Designing an antibody against a bacterial FeoA-like protein

The target is a bacterial ferrous iron transporter FeoA-like domain-containing protein: MKRGLLPLTMVVPGKEVILVSITGGRGLRVRLTDMGLSEGMKLKVIHSHRRGPCIILVGGTRLILGYGMAQKILVRETITSGEDQQ

The starting binder is an antibody Fv: VH: EVQLVESGGGLVQPGGSLRLSCAASGFTFSSVDMNWVRQAPGKGLEWVSWIFRDGSSKYYADSVKGRFTISRDNAKNSLSLQMNSLRDEDTAVYYCARELWEDIYNFIDVWGQGTTVTVSS VL: DIQMTQSPSSVSASVGDRVTITCRASQGVIKFLAWYQQKPGKAPKFLIYAASRLNSGVPSRFSGSGSGTDFTLTISSLQPEDFATYYCLQTLSHPYTFGGGTKVEIK

Co-folded model of the target and the binder:
């Protein structure tokens, strides 16, 4: 929790993050795994509503996560953009 | 009024290069994602490329990967498509297209009039 | 990649006819499906997003339905200005993919 971990719902749209853990029960973990989410994956928050759904981009595919579901996904922000390279 | 105006099309030989530009006005350009879509003569629409609103993420159709580069300059309200190693099958009208979100859904809502690229020897 | 199969490729119809156009996705796209109208020499015109939500200013004779893999666009009473080519587009996953188009033409 000290290493810049935050709930997915607190990520500013545009940020790339790494999925660290899912804190919900077995049912939620199964649902997210079935949607193709697992620990260690990179994902990008591309759209969100205030206290509403969070839309993420994972490997080019959009996943819609309800607010309560997204609150139980802990992520770490990464360095954005590769455009700094020549 | 929301406007997208493409430019930079023309006649080019196979293996050549062109750079398309799209000037955006009437909306906050930096807050929306952008697309290029093309249409060969007498054919359907083909999505070409997408760029995230801050330029940090890009995707391409397989037919253009490695040859085309999408970019945006949010300070100048412009979208660009650099097209290299052009082939006969790249002959098309190229549309600049704005992507919006409503609720949880994204969609292309505004299109430019298009600029024509002809690749012919 | 998600392929969009649109049918029919063309339809001949008279003013006043009900026209139904279908789009089938090779994988489920939820409701990330939009419809566009295009007339010769013009850019596409945005009609419907989220399978069924009409863009502002689109006449109510246009309607969309579907979810997952099977989608329809219906024109309840065809008007002279509706003769055009119609395309579906999925935007769930890159690459975005259009259907092959349906040309609606005068009988």
């Amino acid at each position: 929790m000290k290493r810049g971990l935050l709930p997915l719902t607190m990520v500013v749209p545009g940020k790339e993050v790494i999925l660290v853990s899912i804190t919900g029960g077995r049912g939620l973990r199964v649902r997210l795994t079935d949607m193709g989410l697992s620990e260690g994956m990179k994902l990008k928050v591309i759209h969100s509503h205030r206290r509403g759904p969070c839309i993420i981009l994972v490997g080019g595919t959009r996943l819609i996560l309800g607010y309560g579901m997204a609150q139980k996904i802990l992520v770490r922000e990464t360095i954005t953009s590769g455009e700094d390279q020549q | 009024e929301v406007q997208l105006v493409e430019s930079g099309g023309g006649l080019v030989q196979p293996g050549g290069s062109l750079r398309l530009s799209c000037a955006a006005s009437g909306f906050t350009f930096s807050s929306v994602d952008m697309n290029w879509v093309r249409q060969a003569p007498g054919k359907g629409l083909e999505w070409v490329s997408w760029i995230f609103r801050d330029g940090s993420s890009k995707y391409y159709a397989d037919s253009v990967k490695g040859r085309f580069t999408i970019s945006r300059d949010n300070a100048k309200n412009s979208l660009s498509l650099q097209m290299n190693s052009l082939r006969d099958e790249d002959t098309a009208v190229y549309y600049c297209a704005r992507e919006l979100w409503e609720d949880i859904y994204n969609f292309i809502d505004v299109w430019g009039q298009g600029t024509t690229v002809t690749v012919s020897s | 990649d998600i392929q969009m199969t649109q049918s029919p490729s063309s339809v001949s119809a008279s003013v006043g006819d009900r026209v139904t156009i279908t789009c089938r996705a090779s994988q489920g796209v939820i409701k990330f499906l939009a419809w566009y109208q295009q007339k010769p020499g013009k850019a596409p015109k945005f009609l419907i997003y989220a399978a069924s939500r009409l863009n502002s200013g689109v006449p109510s004779r246009f309607s969309g339905s579907g979810s997952g893999t099977d989608f329809t666009l219906t024109i309840s009473s065809l008007q002279p200005e509706d003769f055009a080519t119609y395309y579906c587009l999925q935007t769930l996953s890159h690459p975005y993919t259009f259907g092959g188009g349906t040309k609606v033409e005068i009988k």

The site covers target strands bearing Lys44, Ile46, His47, Ile55, Leu57, Arg62 and Ile64, plus the loop at Gly60. Numbering is sequential along each chain. Antibody residues are marked heavy-chain or light-chain; all others are the target's. Every structure and binding outcome here is computed, not measured. Each variant is compared with the reference, the best design so far.

Heavy-chain Trp50 rests on Leu57, while light-chain Leu92 touches Arg62 and pairs with its backbone. What happens with heavy-chain W50Y/light-chain L92D?

Result: Predicted affinity decreases sharply. No reliable pose emerges, and neither swap can be blamed alone.

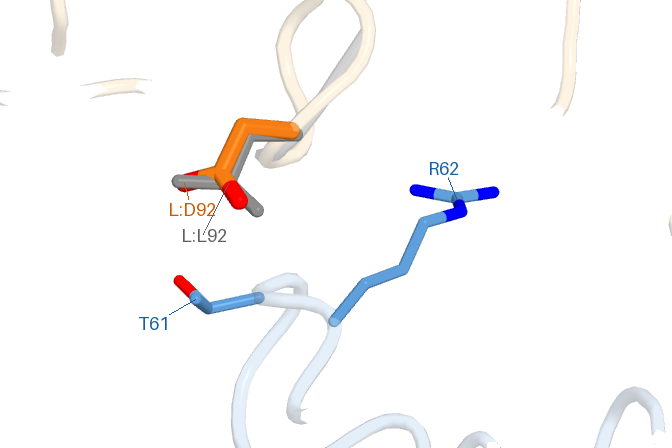
Light-chain L92D, laid onto the earlier pose, with the old side chain gray, the new one orange, and target Thr61 and Arg62 blue. Throughout, dashed lines are the polar contacts of just the one model drawn; only those that persist from model to model count as bonds in the text.

Heavy-chain Asn106, in CDR-H3, lies against Arg62. How does N106I fare?

Result: It comes out far behind in the prediction, with its placement uncertain. A branched hydrocarbon may be a poor neighbor for the charged arginine.

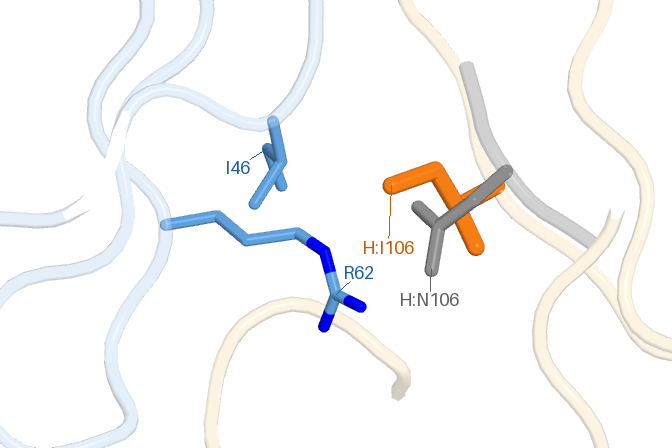
Heavy-chain N106I with target Ile46 and Arg62.

Heavy-chain Gly55, in CDR-H2, only grazes Glu83. What does G55R do?

Result: The swap is predicted to be damaging. Arginine merely brushes Gln86, which explains little; perhaps the loop needs glycine's flexibility.

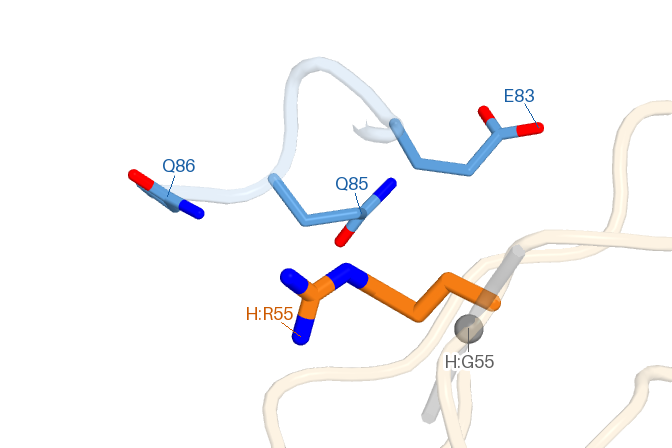
Heavy-chain G55R with target Glu83, Gln85 and Gln86.

Heavy-chain Trp101, in CDR-H3, spans Ile46, His47, Ile55 and Arg62. What follows from W101M?

Result: Predicted affinity increases, and this becomes the reference. Methionine touches just His47. The backbone of light-chain Thr91 gains a hydrogen bond to Arg62, while heavy-chain Asp103 loses its bonds to His47 and His49, and light-chain Tyr96 its packing against Arg62. A slimmer, flexible side chain may let the loops settle differently.

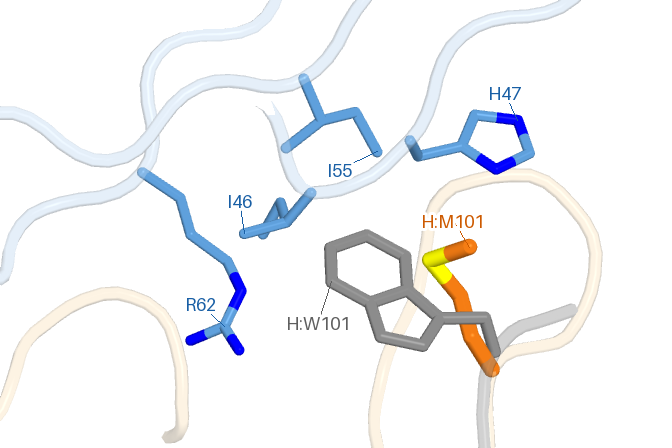
Heavy-chain W101M with target Ile46, His47, Ile55 and Arg62.

Heavy-chain Ile104 covers Pro53, Ile55 and Ile64; light-chain His94 meets Leu57 and hydrogen-bonds to Gly60. What about heavy-chain I104L/light-chain H94F?

Result: The pair comes out ahead in the prediction and is carried forward. Leucine covers the same patch. Phenylalanine keeps the packing and the backbone bond to Gly60 but lacks histidine's side-chain bond, and heavy-chain Trp50 leaves Leu57. A better nonpolar fit is plausible, from either swap or both.

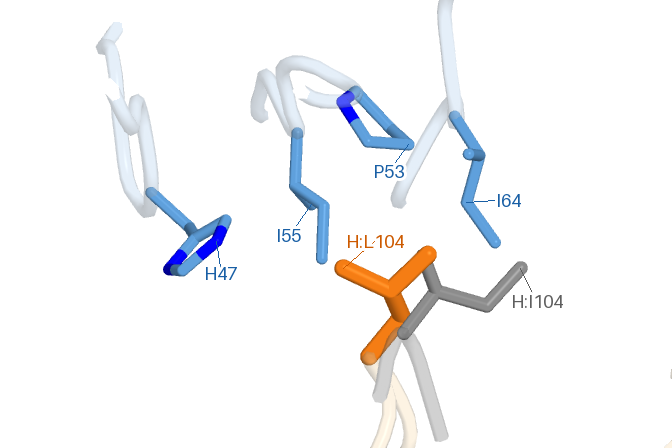
Heavy-chain I104L with target His47, Pro53, Ile55 and Ile64.

Light-chain Thr91, in CDR-L3, bonds to Arg62 through its backbone. How does T91W compare?

Result: It is predicted to destabilize the complex. Tryptophan keeps the bond and leans on Arg62, but heavy-chain Asn106 loses its contact there, suggesting crowding.

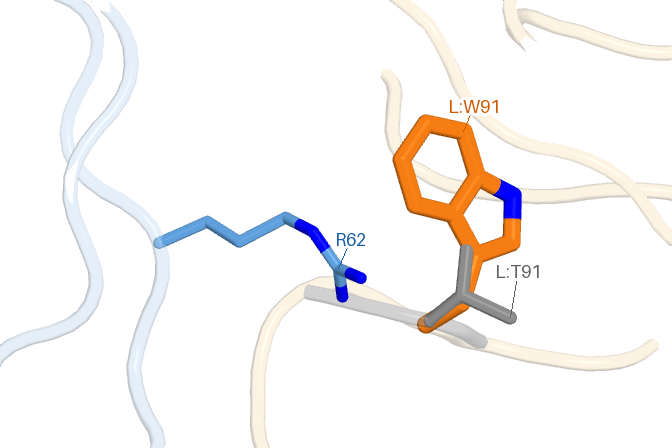
Light-chain T91W with target Arg62.

Heavy-chain Ser56, in CDR-H2, hydrogen-bonds to Lys44. What does S56R bring?

Result: Predicted affinity is about unchanged. Arginine gives up the bond and skims Ser81, Gly82 and Glu83.

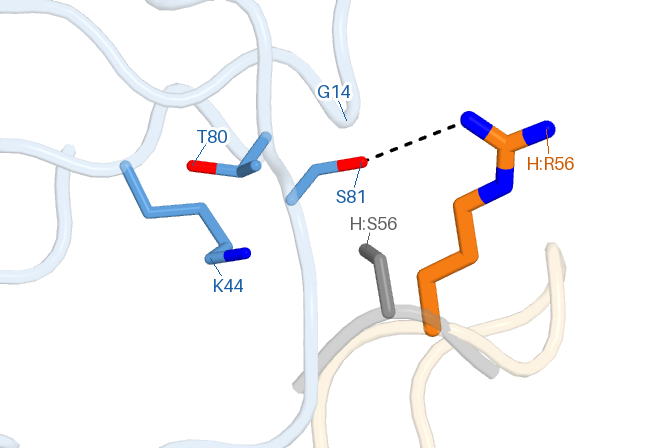
Heavy-chain S56R with target Gly14, Lys44, Thr80 and Ser81.

And heavy-chain S56G, which removes the side chain that reaches Lys44?

Result: This is predicted to be tolerated, without gain. Glycine scarcely meets Lys44, so the serine's bond seems dispensable.

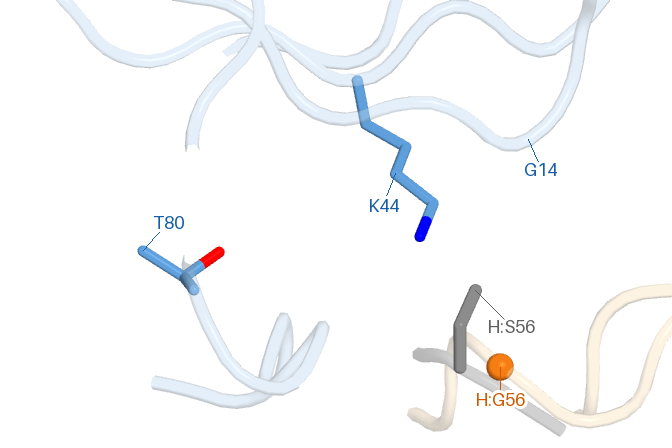
Heavy-chain S56G with target Gly14, Lys44 and Thr80.

Heavy-chain Ser57 sits against Lys44, and light-chain Leu92 against Thr61 and Arg62. Where does heavy-chain S57E/light-chain L92Q land?

Result: It draws level in the prediction and is not kept. Glutamate forms a salt bridge with Lys44 but approaches the like-charged Glu16. Glutamine adds a hydrogen bond to the Arg62 backbone, and heavy-chain Tyr105 reaches Ile64. Gains and costs may cancel.

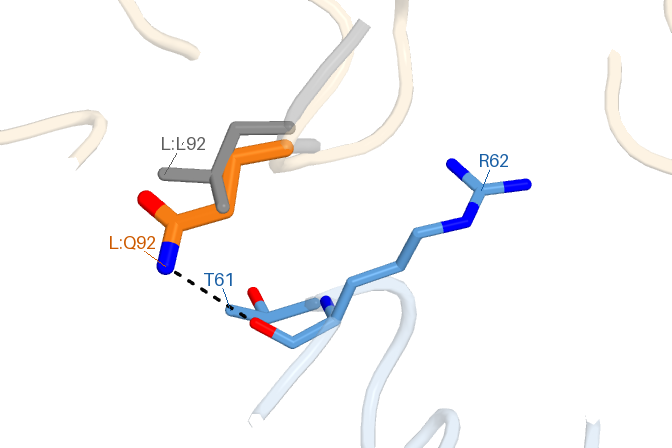
Light-chain L92Q with target Thr61 and Arg62.

What if light-chain L92T shortens the leucine beside Thr61 and Arg62?

Result: Predicted affinity decreases. Backbone pairing with Arg62 survives, but threonine loses the packing against both residues, probably for lack of reach.

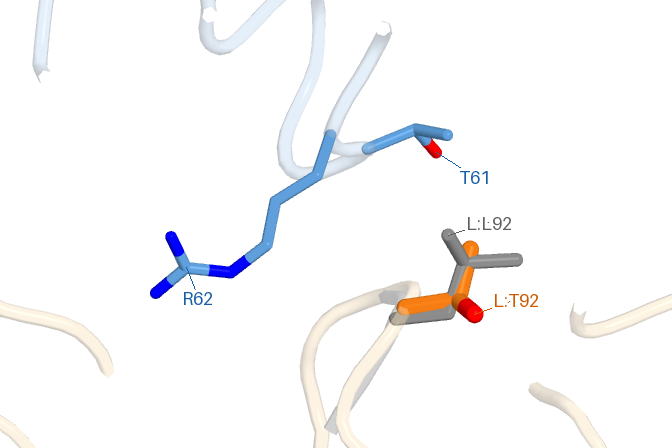
Light-chain L92T with target Thr61 and Arg62.

How does light-chain L92Q do alone, replacing that same leucine?

Result: It is predicted to be advantageous and joins the reference. Glutamine preserves leucine's contacts and again bonds to the Arg62 backbone, while heavy-chain Tyr105 meets Ile64. Length with a polar tip seems to suit this position, and heavy-chain S57E probably offset that benefit earlier.

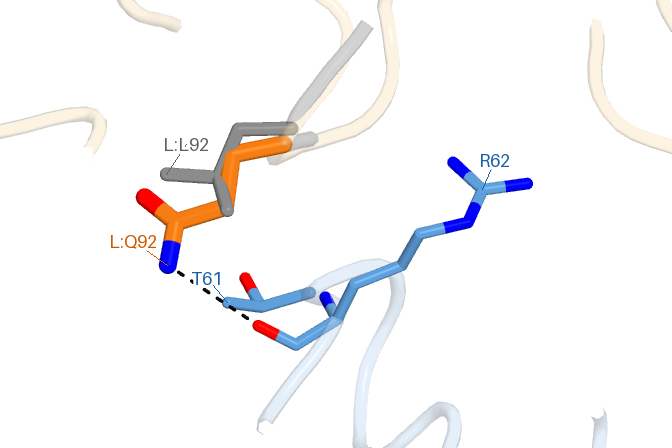
Light-chain L92Q with target Thr61 and Arg62.

Heavy-chain Phe52, in CDR-H2, lies across Gly14, Lys44 and Ile46. What comes of adding a hydroxyl with F52Y?

Result: Predicted affinity holds steady, and the reference stays. Tyrosine keeps the packing and bonds to the Gly14 backbone, and heavy-chain Ser57 bonds to Lys44. These hydrogen bonds may only replace ones to water.

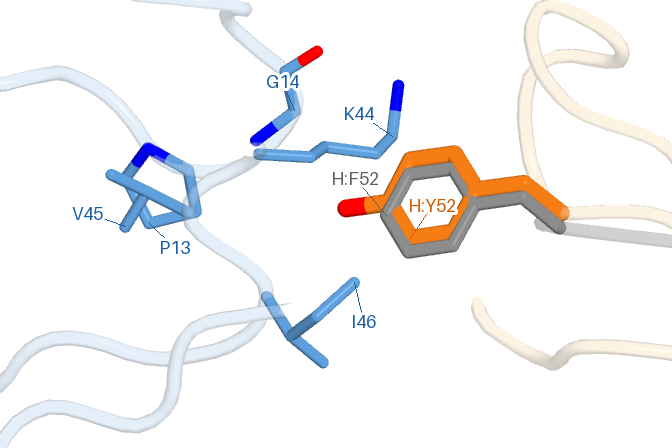
Heavy-chain F52Y with target Gly14, Lys44 and Ile46.

Light-chain Ser93, in CDR-L3, touches and hydrogen-bonds to Thr61. What is the effect of S93D?

Result: It is predicted to be severely damaging. Both interactions persist, and heavy-chain Ser57 gains a bond to Lys44, so contacts do not explain the loss. Partly burying a charge may be the cost.

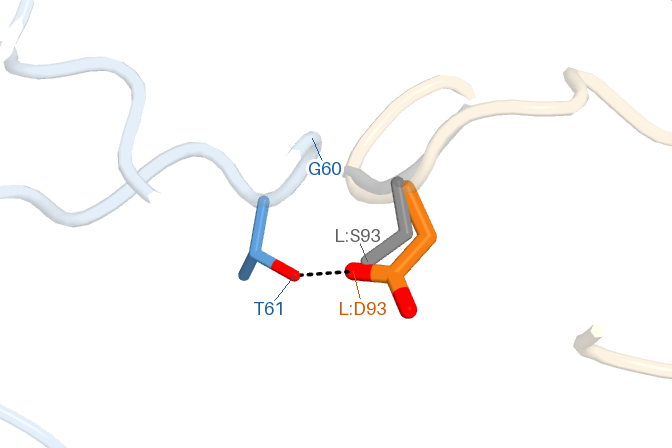
Light-chain S93D with target Gly60 and Thr61.

Heavy-chain Ser57 borders Lys44. Does the extra methyl of S57T matter?

Result: The swap is predicted to be neutral and is left out. Threonine keeps the contact and hydrogen-bonds to Lys44, apparently for little return.

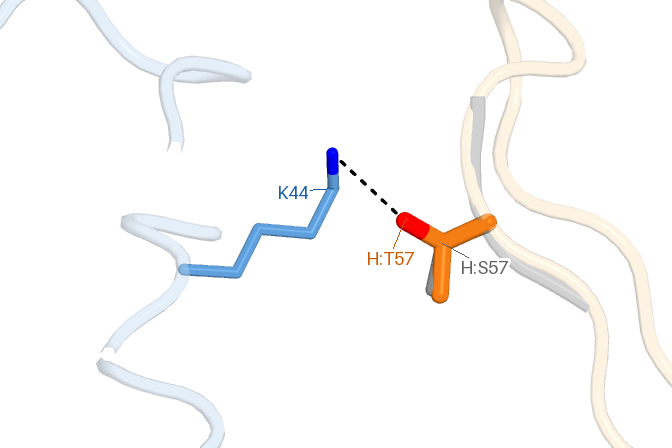
Heavy-chain S57T with target Lys44.

Light-chain Phe32, in CDR-L1, contacts Arg62 and Ile64, while light-chain Tyr96 flanks and hydrogen-bonds to Arg62. What happens with F32L/Y96F?

Result: This variant falls far behind in the prediction. Both new side chains hardly reach Arg62, and light-chain Gln92 loses its packing, although heavy-chain Leu104 picks up His47. The enclosure around Arg62 appears to loosen, with each swap's share unknown.

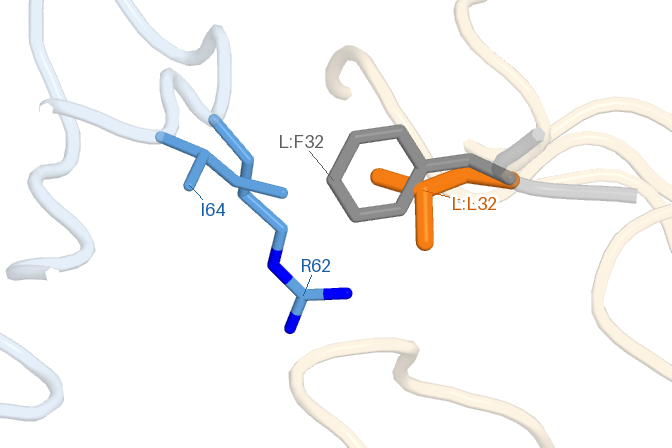
Light-chain F32L with target Arg62 and Ile64.

Heavy-chain Arg53 brushes Ile46, and light-chain Ser93 bonds to Thr61. How about heavy-chain R53Y/light-chain S93N?

Result: Together they are predicted to destabilize the complex. Tyrosine grazes Pro13 and Gly14, and asparagine retains serine's contacts. Heavy-chain Tyr59 gains a bond to Gly60, while light-chain Tyr96 loses packing against Arg62. The cause is unclear, though both swaps at light-chain Ser93 would fit a preference for something small.

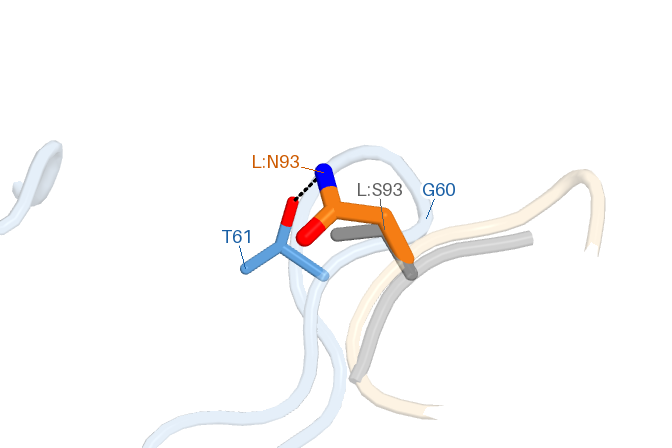
Light-chain S93N with target Gly60 and Thr61.

Heavy-chain Met101 now touches His47 and Ile55, and heavy-chain Phe52 still covers Gly14, Lys44 and Ile46. What does F52Y/M101I give?

Result: The pair is predicted to be tolerated, leaving the reference in place. Tyrosine bonds to the Gly14 and Ile46 backbones, while isoleucine keeps His47 and loses Ile55. These effects may be small or may offset each other.

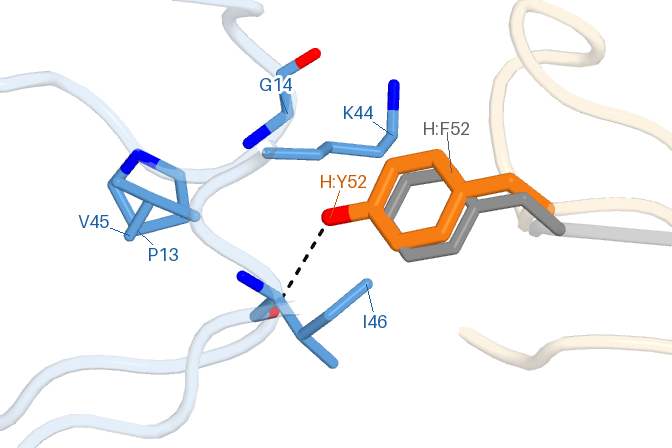
Heavy-chain F52Y with target Gly14, Lys44 and Ile46.

Consider that same heavy-chain Phe52 along with heavy-chain Asn106, beside Arg62. How does F52S/N106R fare?

Result: Predicted affinity decreases steeply, and the pose moves. Serine makes no lasting contact, and the new arginine puts positive charge against Arg62. Heavy-chain Ser56 and heavy-chain Ser57 let go of Lys44, and heavy-chain Met101 of Ile55. Lost ring packing, repulsion or both could be responsible.

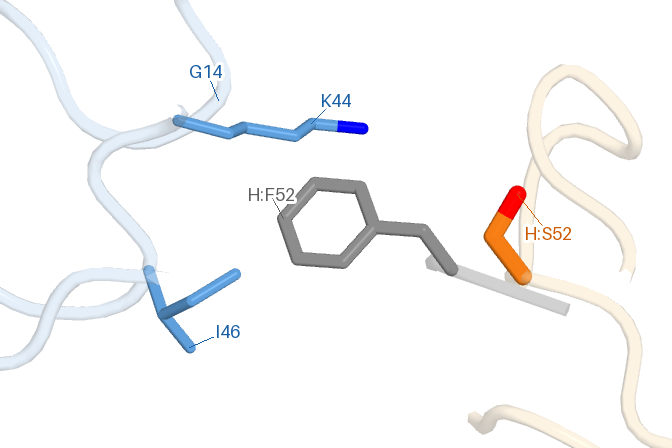
Heavy-chain F52S with target Gly14, Lys44 and Ile46.

The best design carries heavy-chain W101M/I104L and light-chain L92Q/H94F. It comes out far ahead of the start in the prediction, with a confidently modelled interface.

Its sequence is: VH: EVQLVESGGGLVQPGGSLRLSCAASGFTFSSVDMNWVRQAPGKGLEWVSWIFRDGSSKYYADSVKGRFTISRDNAKNSLSLQMNSLRDEDTAVYYCARELMEDLYNFIDVWGQGTTVTVSS VL: DIQMTQSPSSVSASVGDRVTITCRASQGVIKFLAWYQQKPGKAPKFLIYAASRLNSGVPSRFSGSGSGTDFTLTISSLQPEDFATYYCLQTQSFPYTFGGGTKVEIK

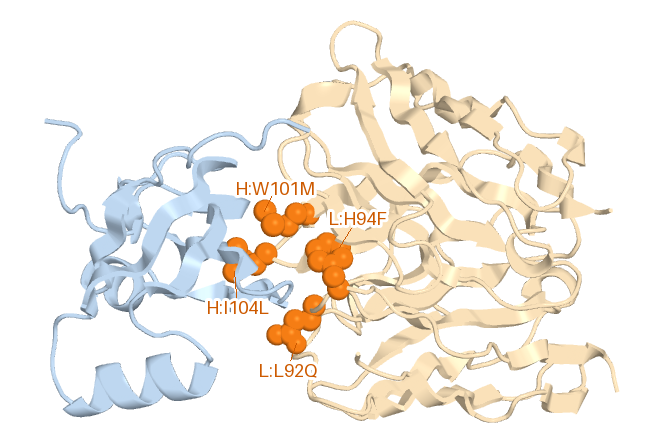
The final complex, with the target pale blue, the binder pale orange, and side chains that differ from the start as orange spheres.

What does this target want from a binder? The predictions favor a close enclosure around Arg62: a salt bridge from heavy-chain Glu99, a small neutral amide at heavy-chain Asn106, and rings at light-chain Phe32 and light-chain Tyr96. Alongside, they favor compact residues at light-chain Thr91 and light-chain Ser93, with the longer, polar light-chain Gln92 reaching the target's backbone.

On the largely nonpolar strand surface, they favor flexible heavy-chain Met101 over tryptophan, and accept either phenylalanine or tyrosine at heavy-chain position 52. Heavy-chain Leu104, over Pro53, Ile55 and Ile64, and light-chain Phe94, over Leu57, are supported only as a pair.

Extra polar bonds around Lys44 bring little predicted benefit. The predictions argue against arginine at heavy-chain position 55, isoleucine and possibly positive charge at heavy-chain 106, bulk at light-chain 91, a short side chain at light-chain 92, and negative charge at light-chain 93.